A tryptophan on a loop of the target, with an isoleucine beside it, is the landmark of this site. The target is a PH domain-containing protein from Cyanophyceae, and the binder is a 118-residue nanobody, numbered sequentially rather than by an antibody scheme. Nothing here is measured in the lab; every structure and every outcome is computed.

Target sequence: MTTHFPQFALNFATGSASFSLSPEAAQQWHKALQILLERLKIRSRQQPQEPVEFRYPTEDFSLEMFCNPNIWAGPHAAKVLVTLKTKVLRLSTEVEFSRLQEDLSQYLESLT

Starting nanobody: EVQLVESGGRLVRTGGSLRLSCAASGSISSFDYVGWFRQAPGKEREVVALINLNLDTTWHADFVKGRFTISRDNAKNTVYLQMNSLKPEDTAVYYCAAIRIRNTESYWGQGTQVTVSS

Here is the predicted structure of the unmutated complex.
């Protein structure tokens, strides 16, 4: 992991966690969220959708996101499960899909 | 590998209270969520409340916040939905479900009818 990447702030209802996120990983995570958005829009009992995941392992920590779109009524209600692990710490939390999508978009725009 | 049986649905007046039960036969420990969904006539099924079994936390949809409370009793392998301040729009069949976040398919009970009269 390089210490020169800007910090991404993961915001959830009761707090936030910040970690270094490479531009490439941020782009892939954003693409995973775009896929999730599509699945949240079209899921139904008659047309169930595959879950979406994103994984970002580094030497210092790992990041993992999962969402089962079939649970949620739509993008505005959806939650994703995010797990951050280090050698000595595991943090899991639910994050609002719409908030994560906005925060990641802003992060990507800041990388000029 | 798990069976879910809901009970407790009945007719209640607006403003009344009701507690639904979901008895699980079989282990729910391998699941990520357990909770309650509802479906009113002519509408899509919608999530009401969930227990995140990995975090041991609860979640409630905005339309029931402050009125409904999900809980569970591990010794009885049972999930509850306490429903207070009931409104006619809460009228629906309520389903219990056990969900693995990585799987498309989930386990569902047969449902219990809740009817809220004016």
């Amino acid at each position: 992991m390089t210490t020169h990447f800007p910090q991404f702030a993961l915001n959830f209802a009761t707090g936030s966690a910040s970690f270094s996120l490479s531009p490439e990983a941020a782009q892939q995570w954003h693409k995973a969220l775009q896929i999730l958005l599509e699945r949240l829009k079209i899921r139904s009992r008659q047309q169930p959708q595959e879950p979406v995941e994103f994984r970002y392992p580094t030497e210092d920590f790992s990041l993992e996101m999962f969402c089962n779109p079939n649970i949620w009524a739509g993008p505005h209600a959806a939650k994703v499960l995010v797990t951050l692990k280090t050698k000595v710490l595991r943090l899991s939390t639910e994050v609002e899909f719409s908030r994560l999508q906005e925060d990641l978009s802003q992060y990507l725009e800041s990388l000029t | 590998e798990v069976q879910l049986v809901e009970s407790g649905g009945r007719l209640v007046r607006t403003g009344g209270s009701l507690r639904l039960s979901c008895a699980a036969s079989g282990s729910i420990s391998s699941f990520d969520y357990v909770g309650w969904f509802r479906q009113a006539p002519g509408k899509e099924r919608e999530v009401v409340a969930l227990i995140n079994l990995n975090l041991d936390t609860t979640w409630h949809a905005d339309f029931v916040k402050g009125r409904f409370t999900i809980s569970r009793d591990n010794a009885k392998n049972t999930v509850y939905l306490q429903m207070n301040s009931l409104k006619p729009e809460d009228t629906a069949v309520y389903y219990c479900a056990a969900i693995r976040i990585r799987n498309t398919e989930s386990y569902w009970g047969q449902g219990t009818q809740v009817t809220v009269s004016s």

In the starting model, the binder's Leu50 and Trp59 rest against target Trp72, while its Tyr33, Phe37 and Ile99 gather around target Ile71. Binder Tyr33 and Asn52 hydrogen-bond to Glu94 on a target strand, and CDR3 lies along the target from Phe66 to Asn68. Each round edits the running best and is judged against it.

We begin in CDR3, where with N103S in place, predicted binding rises. Serine keeps the hydrogen bond that asparagine makes to target Asn68, which comes from the backbone. Nearby, binder Ile101 trades target Asn68 for Leu81, and binder Arg102 gives up a salt bridge to target Glu53. The smaller residue may let the loop settle into better hydrophobic contact. The edit is carried forward.

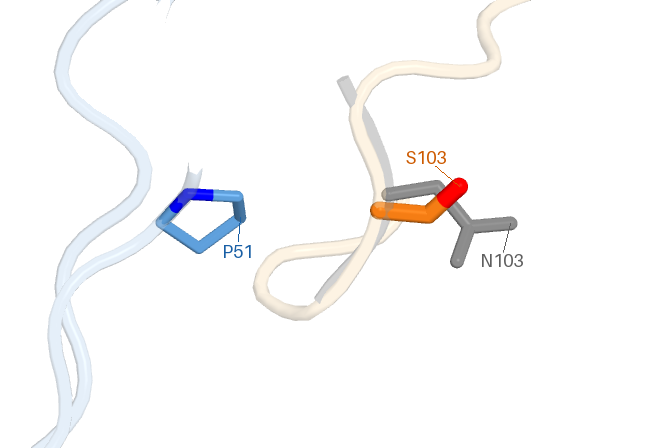
N103S beside target Pro51, with the old side chain gray, the new one orange and the target's residues blue. These views use one predicted model apiece and draw its polar contacts as dashes; the discussion ignores those that don't recur across predictions.

Modelled binding after T104G is far worse than that of the running best. Binder Thr104 leans on target Pro48 and Glu50, whereas the glycine variant cannot be placed reliably. Glycine removes the side chain and frees the backbone, and either change could unsettle CDR3. Threonine stays.

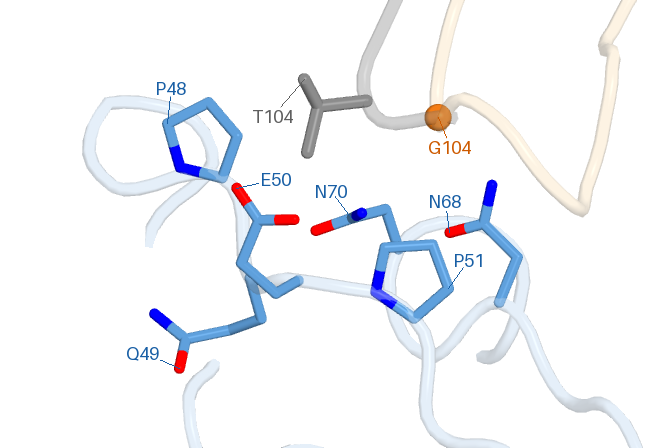
T104G laid onto the earlier pose, with target Pro48, Gln49, Glu50, Pro51, Asn68 and Asn70.

Following R102S, predicted binding to the target is sharply reduced. Binder Arg102 lies against target Phe66, close to the like charge of target Arg55. Serine would relieve any repulsion, yet no convincing pose remains, so arginine presumably contributes more than it costs.

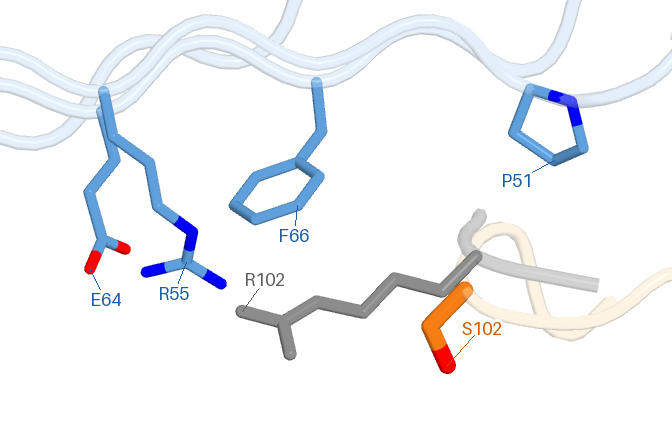
R102S overlaid on the earlier pose, with target Pro51, Arg55, Glu64 and Phe66.

Computationally, the binder carrying L55P binds much less favorably than the running best. Leu55, in CDR2, covers Ser92 and Thr93 on a target strand, and with proline the docking becomes uncertain. Proline has less reach and restricts the backbone, so it may spoil both the packing and the shape of the loop.

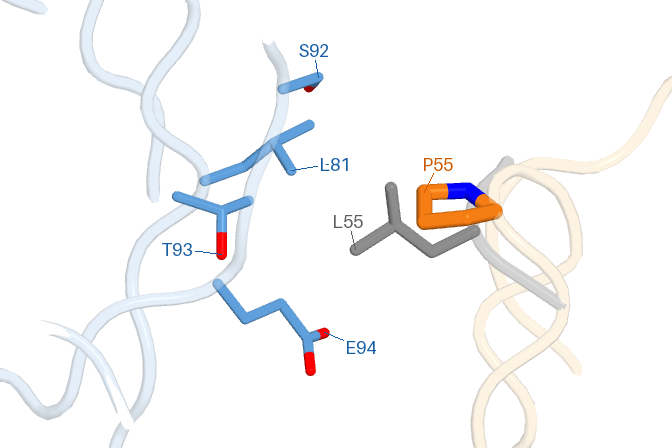
L55P laid onto the earlier pose, with target Leu81, Ser92, Thr93 and Glu94.

With D32A in place, expected binding falls steeply. Asp32, in CDR1, has no lasting contact with the target, yet the alanine variant has no dependable pose. The contacts do not explain this, though the aspartate might help organize the binder's own loops.

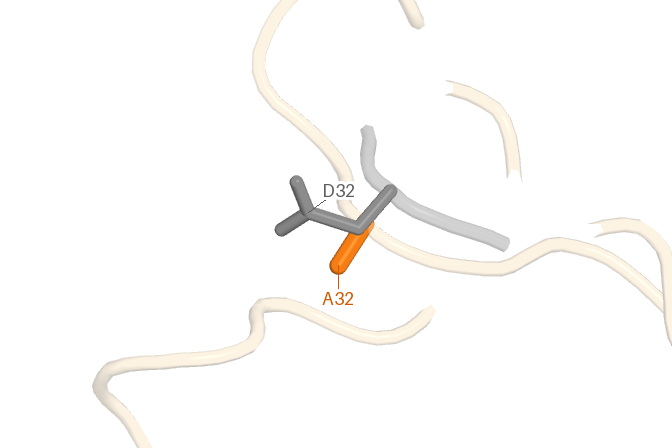
D32A, with no target residue close enough to be drawn.

Predicted binding after R102V is far worse than that of the running best. Valine is hydrophobic and could in principle replace arginine against target Phe66, but the binder finds no settled position. A short, branched side chain may lack the reach.

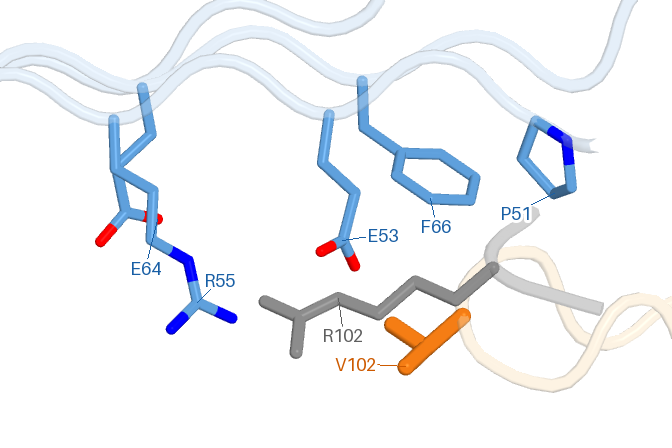
R102V with target Pro51, Glu53, Arg55, Glu64 and Phe66.

Following R102I, modelled binding is again greatly reduced. Isoleucine offers target Phe66 one more carbon than valine does, and the pose is still unresolved. Hydrophobicity alone seems a poor substitute for arginine's length and charge.

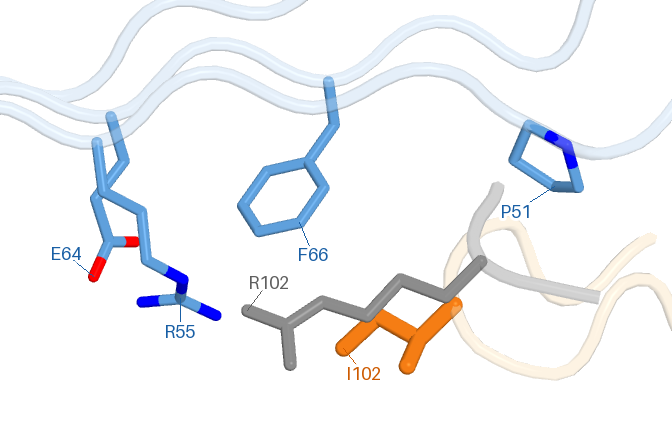
R102I overlaid on the earlier pose, with target Pro51, Arg55, Glu64 and Phe66.

Computationally, the binder carrying R102K binds comparably to the running best. Lysine, like arginine, lies against target Phe66 near Arg55, although binder Asn52 loses its hydrogen bond to target Glu94. Set beside serine, valine and isoleucine, this suggests that the position suits a long, flexible, positive side chain. With nothing gained, arginine stays.

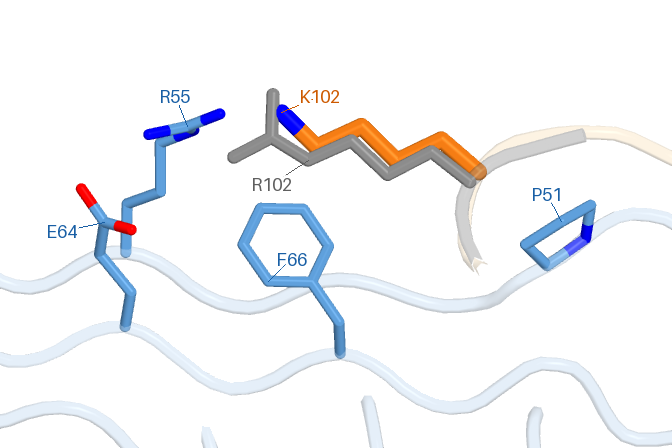
R102K with target Pro51, Arg55, Glu64 and Phe66.

With N54L in place, predicted binding rises. Asn54, in CDR2, has no steady partner on the target, whereas leucine reaches target Leu81. Pairing two aliphatic side chains shields them from water, a plausible source of the gain. Leu54 joins Ser103 in the running best.

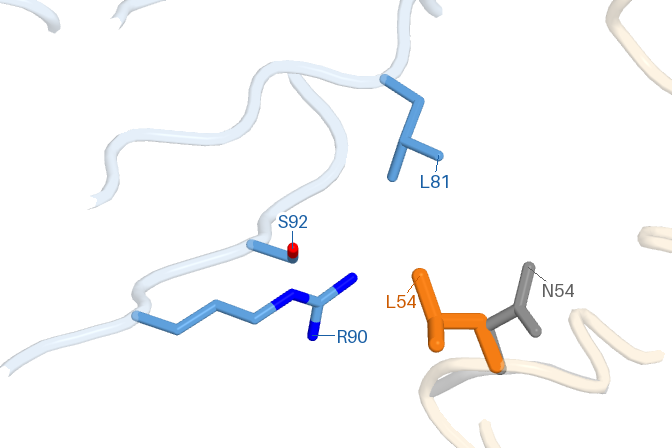
N54L with target Leu81, Arg90 and Ser92.

Expected binding after S103G is far worse than that of the running best. Binder Ser103 bonds to target Asn68 through its backbone, which glycine could also do, but the variant cannot be docked with any certainty. Since asparagine and serine both support that bond, the likely trouble is glycine's extra flexibility.

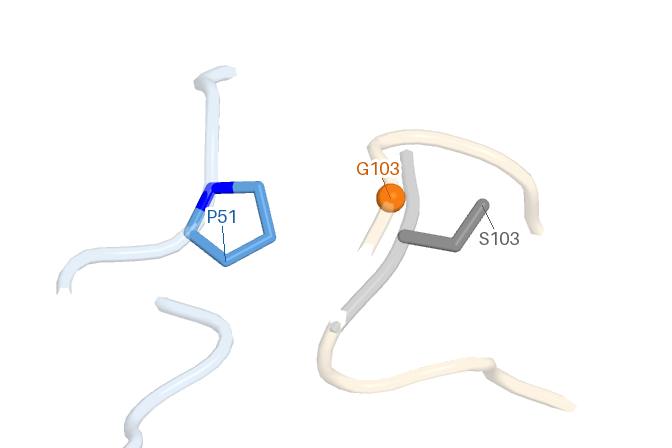
S103G beside target Pro51.

Following R100Y, predicted binding to the target is greatly enhanced. Tyrosine keeps arginine's backbone hydrogen bond to target Asn68 and adds no contact of its own. Elsewhere, the binder's framework Arg45 comes up against the target's Arg45 despite their like charges, and binder Leu54 slips off target Leu81. None of this explains so large a gain. Perhaps tyrosine steadies CDR3, or the loop benefits from carrying less positive charge. The edit is carried forward.

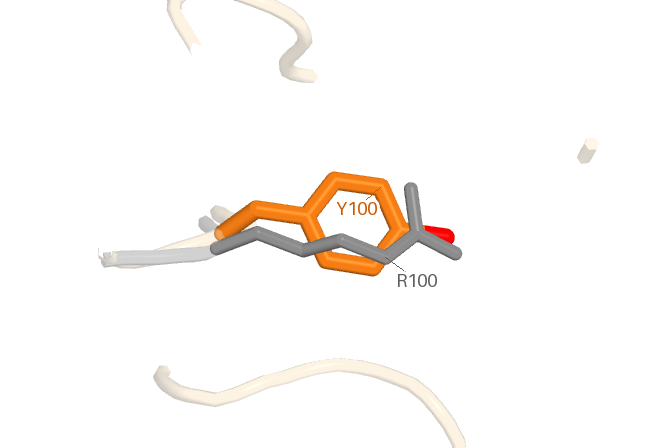
R100Y, with no target residue near enough to be drawn.

Computationally, the binder carrying T104R binds less favorably than the running best. Binder Thr104 now touches target Glu50; arginine spreads over target Pro48, Gln49 and Glu50 and forms a salt bridge with the glutamate. The added contacts do not account for a loss, though pinning down a long side chain can cost more than a salt bridge returns. As glycine also fares poorly, a compact side chain seems to suit this spot.

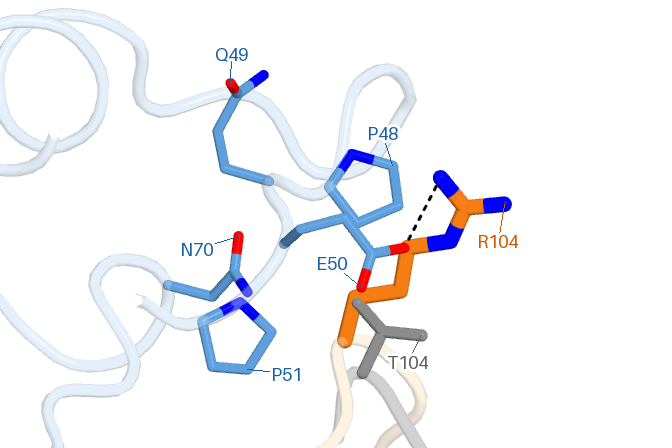
T104R with target Pro48, Gln49, Glu50, Pro51 and Asn70.

With I101F in place, modelled binding falls sharply. Binder Ile101 fits against target Phe66, Cys67 and Leu81, while phenylalanine keeps only Leu81. The flat, larger ring probably cannot follow the strand surface as the branched isoleucine does.

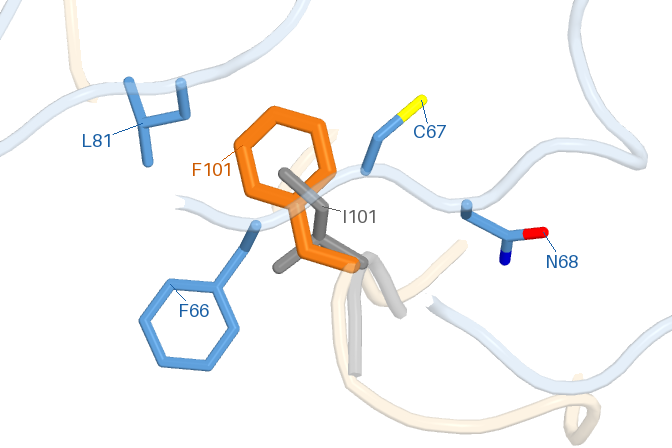
I101F with target Phe66, Cys67, Asn68 and Leu81.

Predicted binding after L50V is far worse than that of the running best. Leu50, in CDR2, meets target Trp72, but the shorter valine meets Ile71 instead. The changes spread: binder Val47 touches target Ala73, and target Glu94 loses its hydrogen bond from binder Tyr33 while picking up binder Leu55 and a bond from Thr57. Shortening this side chain appears to shift the interface into a poorer fit.

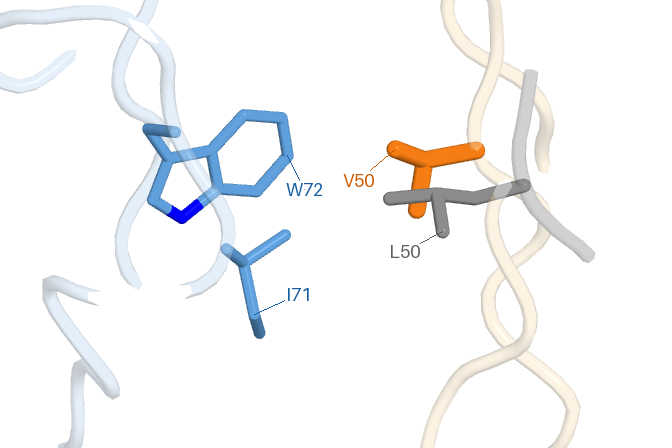
L50V with target Ile71 and Trp72.

Following R102F, expected binding is severely reduced. An aromatic ring might stack on target Phe66 where arginine lies, but no trustworthy pose emerges. Bulk apparently does not replace the flexible, positive side chain that arginine and lysine share.

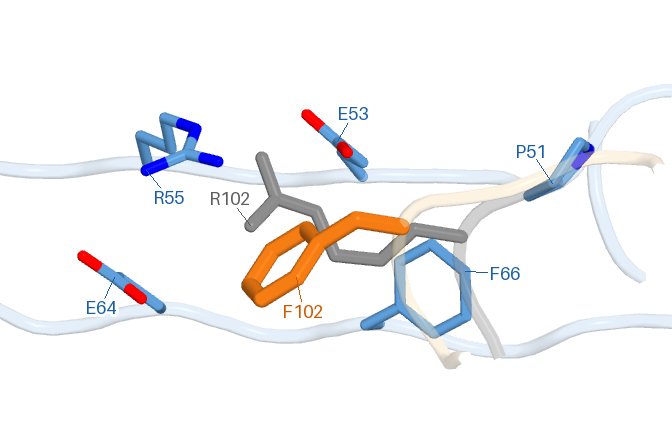
R102F with target Pro51, Glu53, Arg55, Glu64 and Phe66.

Computationally, the binder carrying I101H binds far less favorably than the running best. Isoleucine's seat on target Phe66, Cys67 and Leu81 gives way to an uncertain placement of the whole binder. Histidine is flat like phenylalanine and polar as well, so it probably mismatches this patch in both shape and chemistry.

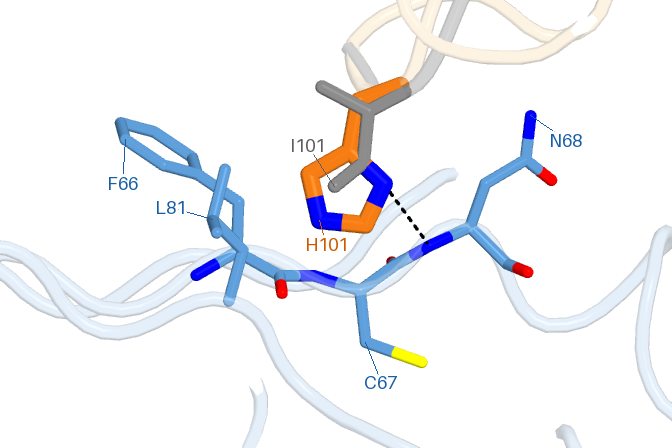
I101H with target Phe66, Cys67, Asn68 and Leu81.

The best design of the series carries N103S, N54L and R100Y. It is predicted to bind far better than the start, and its interface is modelled with confidence.

Final nanobody: EVQLVESGGRLVRTGGSLRLSCAASGSISSFDYVGWFRQAPGKEREVVALINLLLDTTWHADFVKGRFTISRDNAKNTVYLQMNSLKPEDTAVYYCAAIYIRSTESYWGQGTQVTVSS

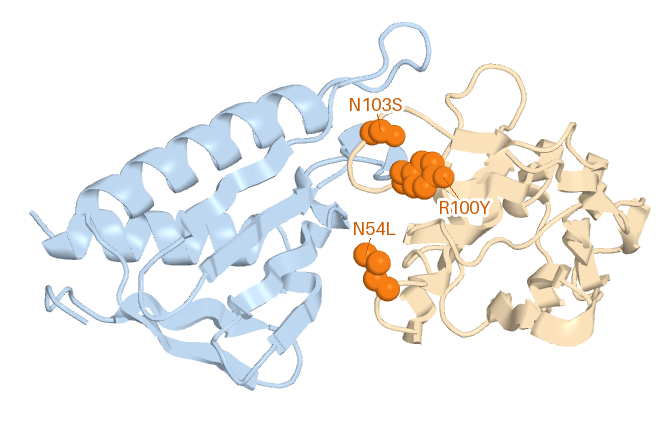
The whole final complex, with the target pale blue, the binder pale orange and the side chains that differ from the start as orange spheres.

The predictions favor a binder that wraps target Ile71 and Trp72 in hydrophobic side chains: Tyr33, Phe37 and Ile99 on the isoleucine, and Leu50 and Trp59 on the tryptophan. Of these, only Leu50 is tested, and its reach appears to matter. On the neighboring strands, binder Tyr33 and Asn52 hydrogen-bond to target Glu94, and binder Leu55 covers target Leu81, Ser92 and Thr93. Leucine is also preferred to asparagine at binder position 54, although its contact does not persist in the final model.

In CDR3, the predictions favor Tyr100 and Ser103, both bonding to target Asn68 through the backbone. Between them, they call for a branched aliphatic residue at 101 against target Phe66, Cys67 and Leu81, and arginine or lysine at 102, even with target Arg55 nearby. A compact threonine at 104 suits target Glu50. On the binder, they argue against glycine at 103 or 104, arginine at 104, rings at 101, uncharged replacements at 102, proline at 55, valine at 50 and alanine in place of Asp32, a residue that seems to matter without any steady contact with the target.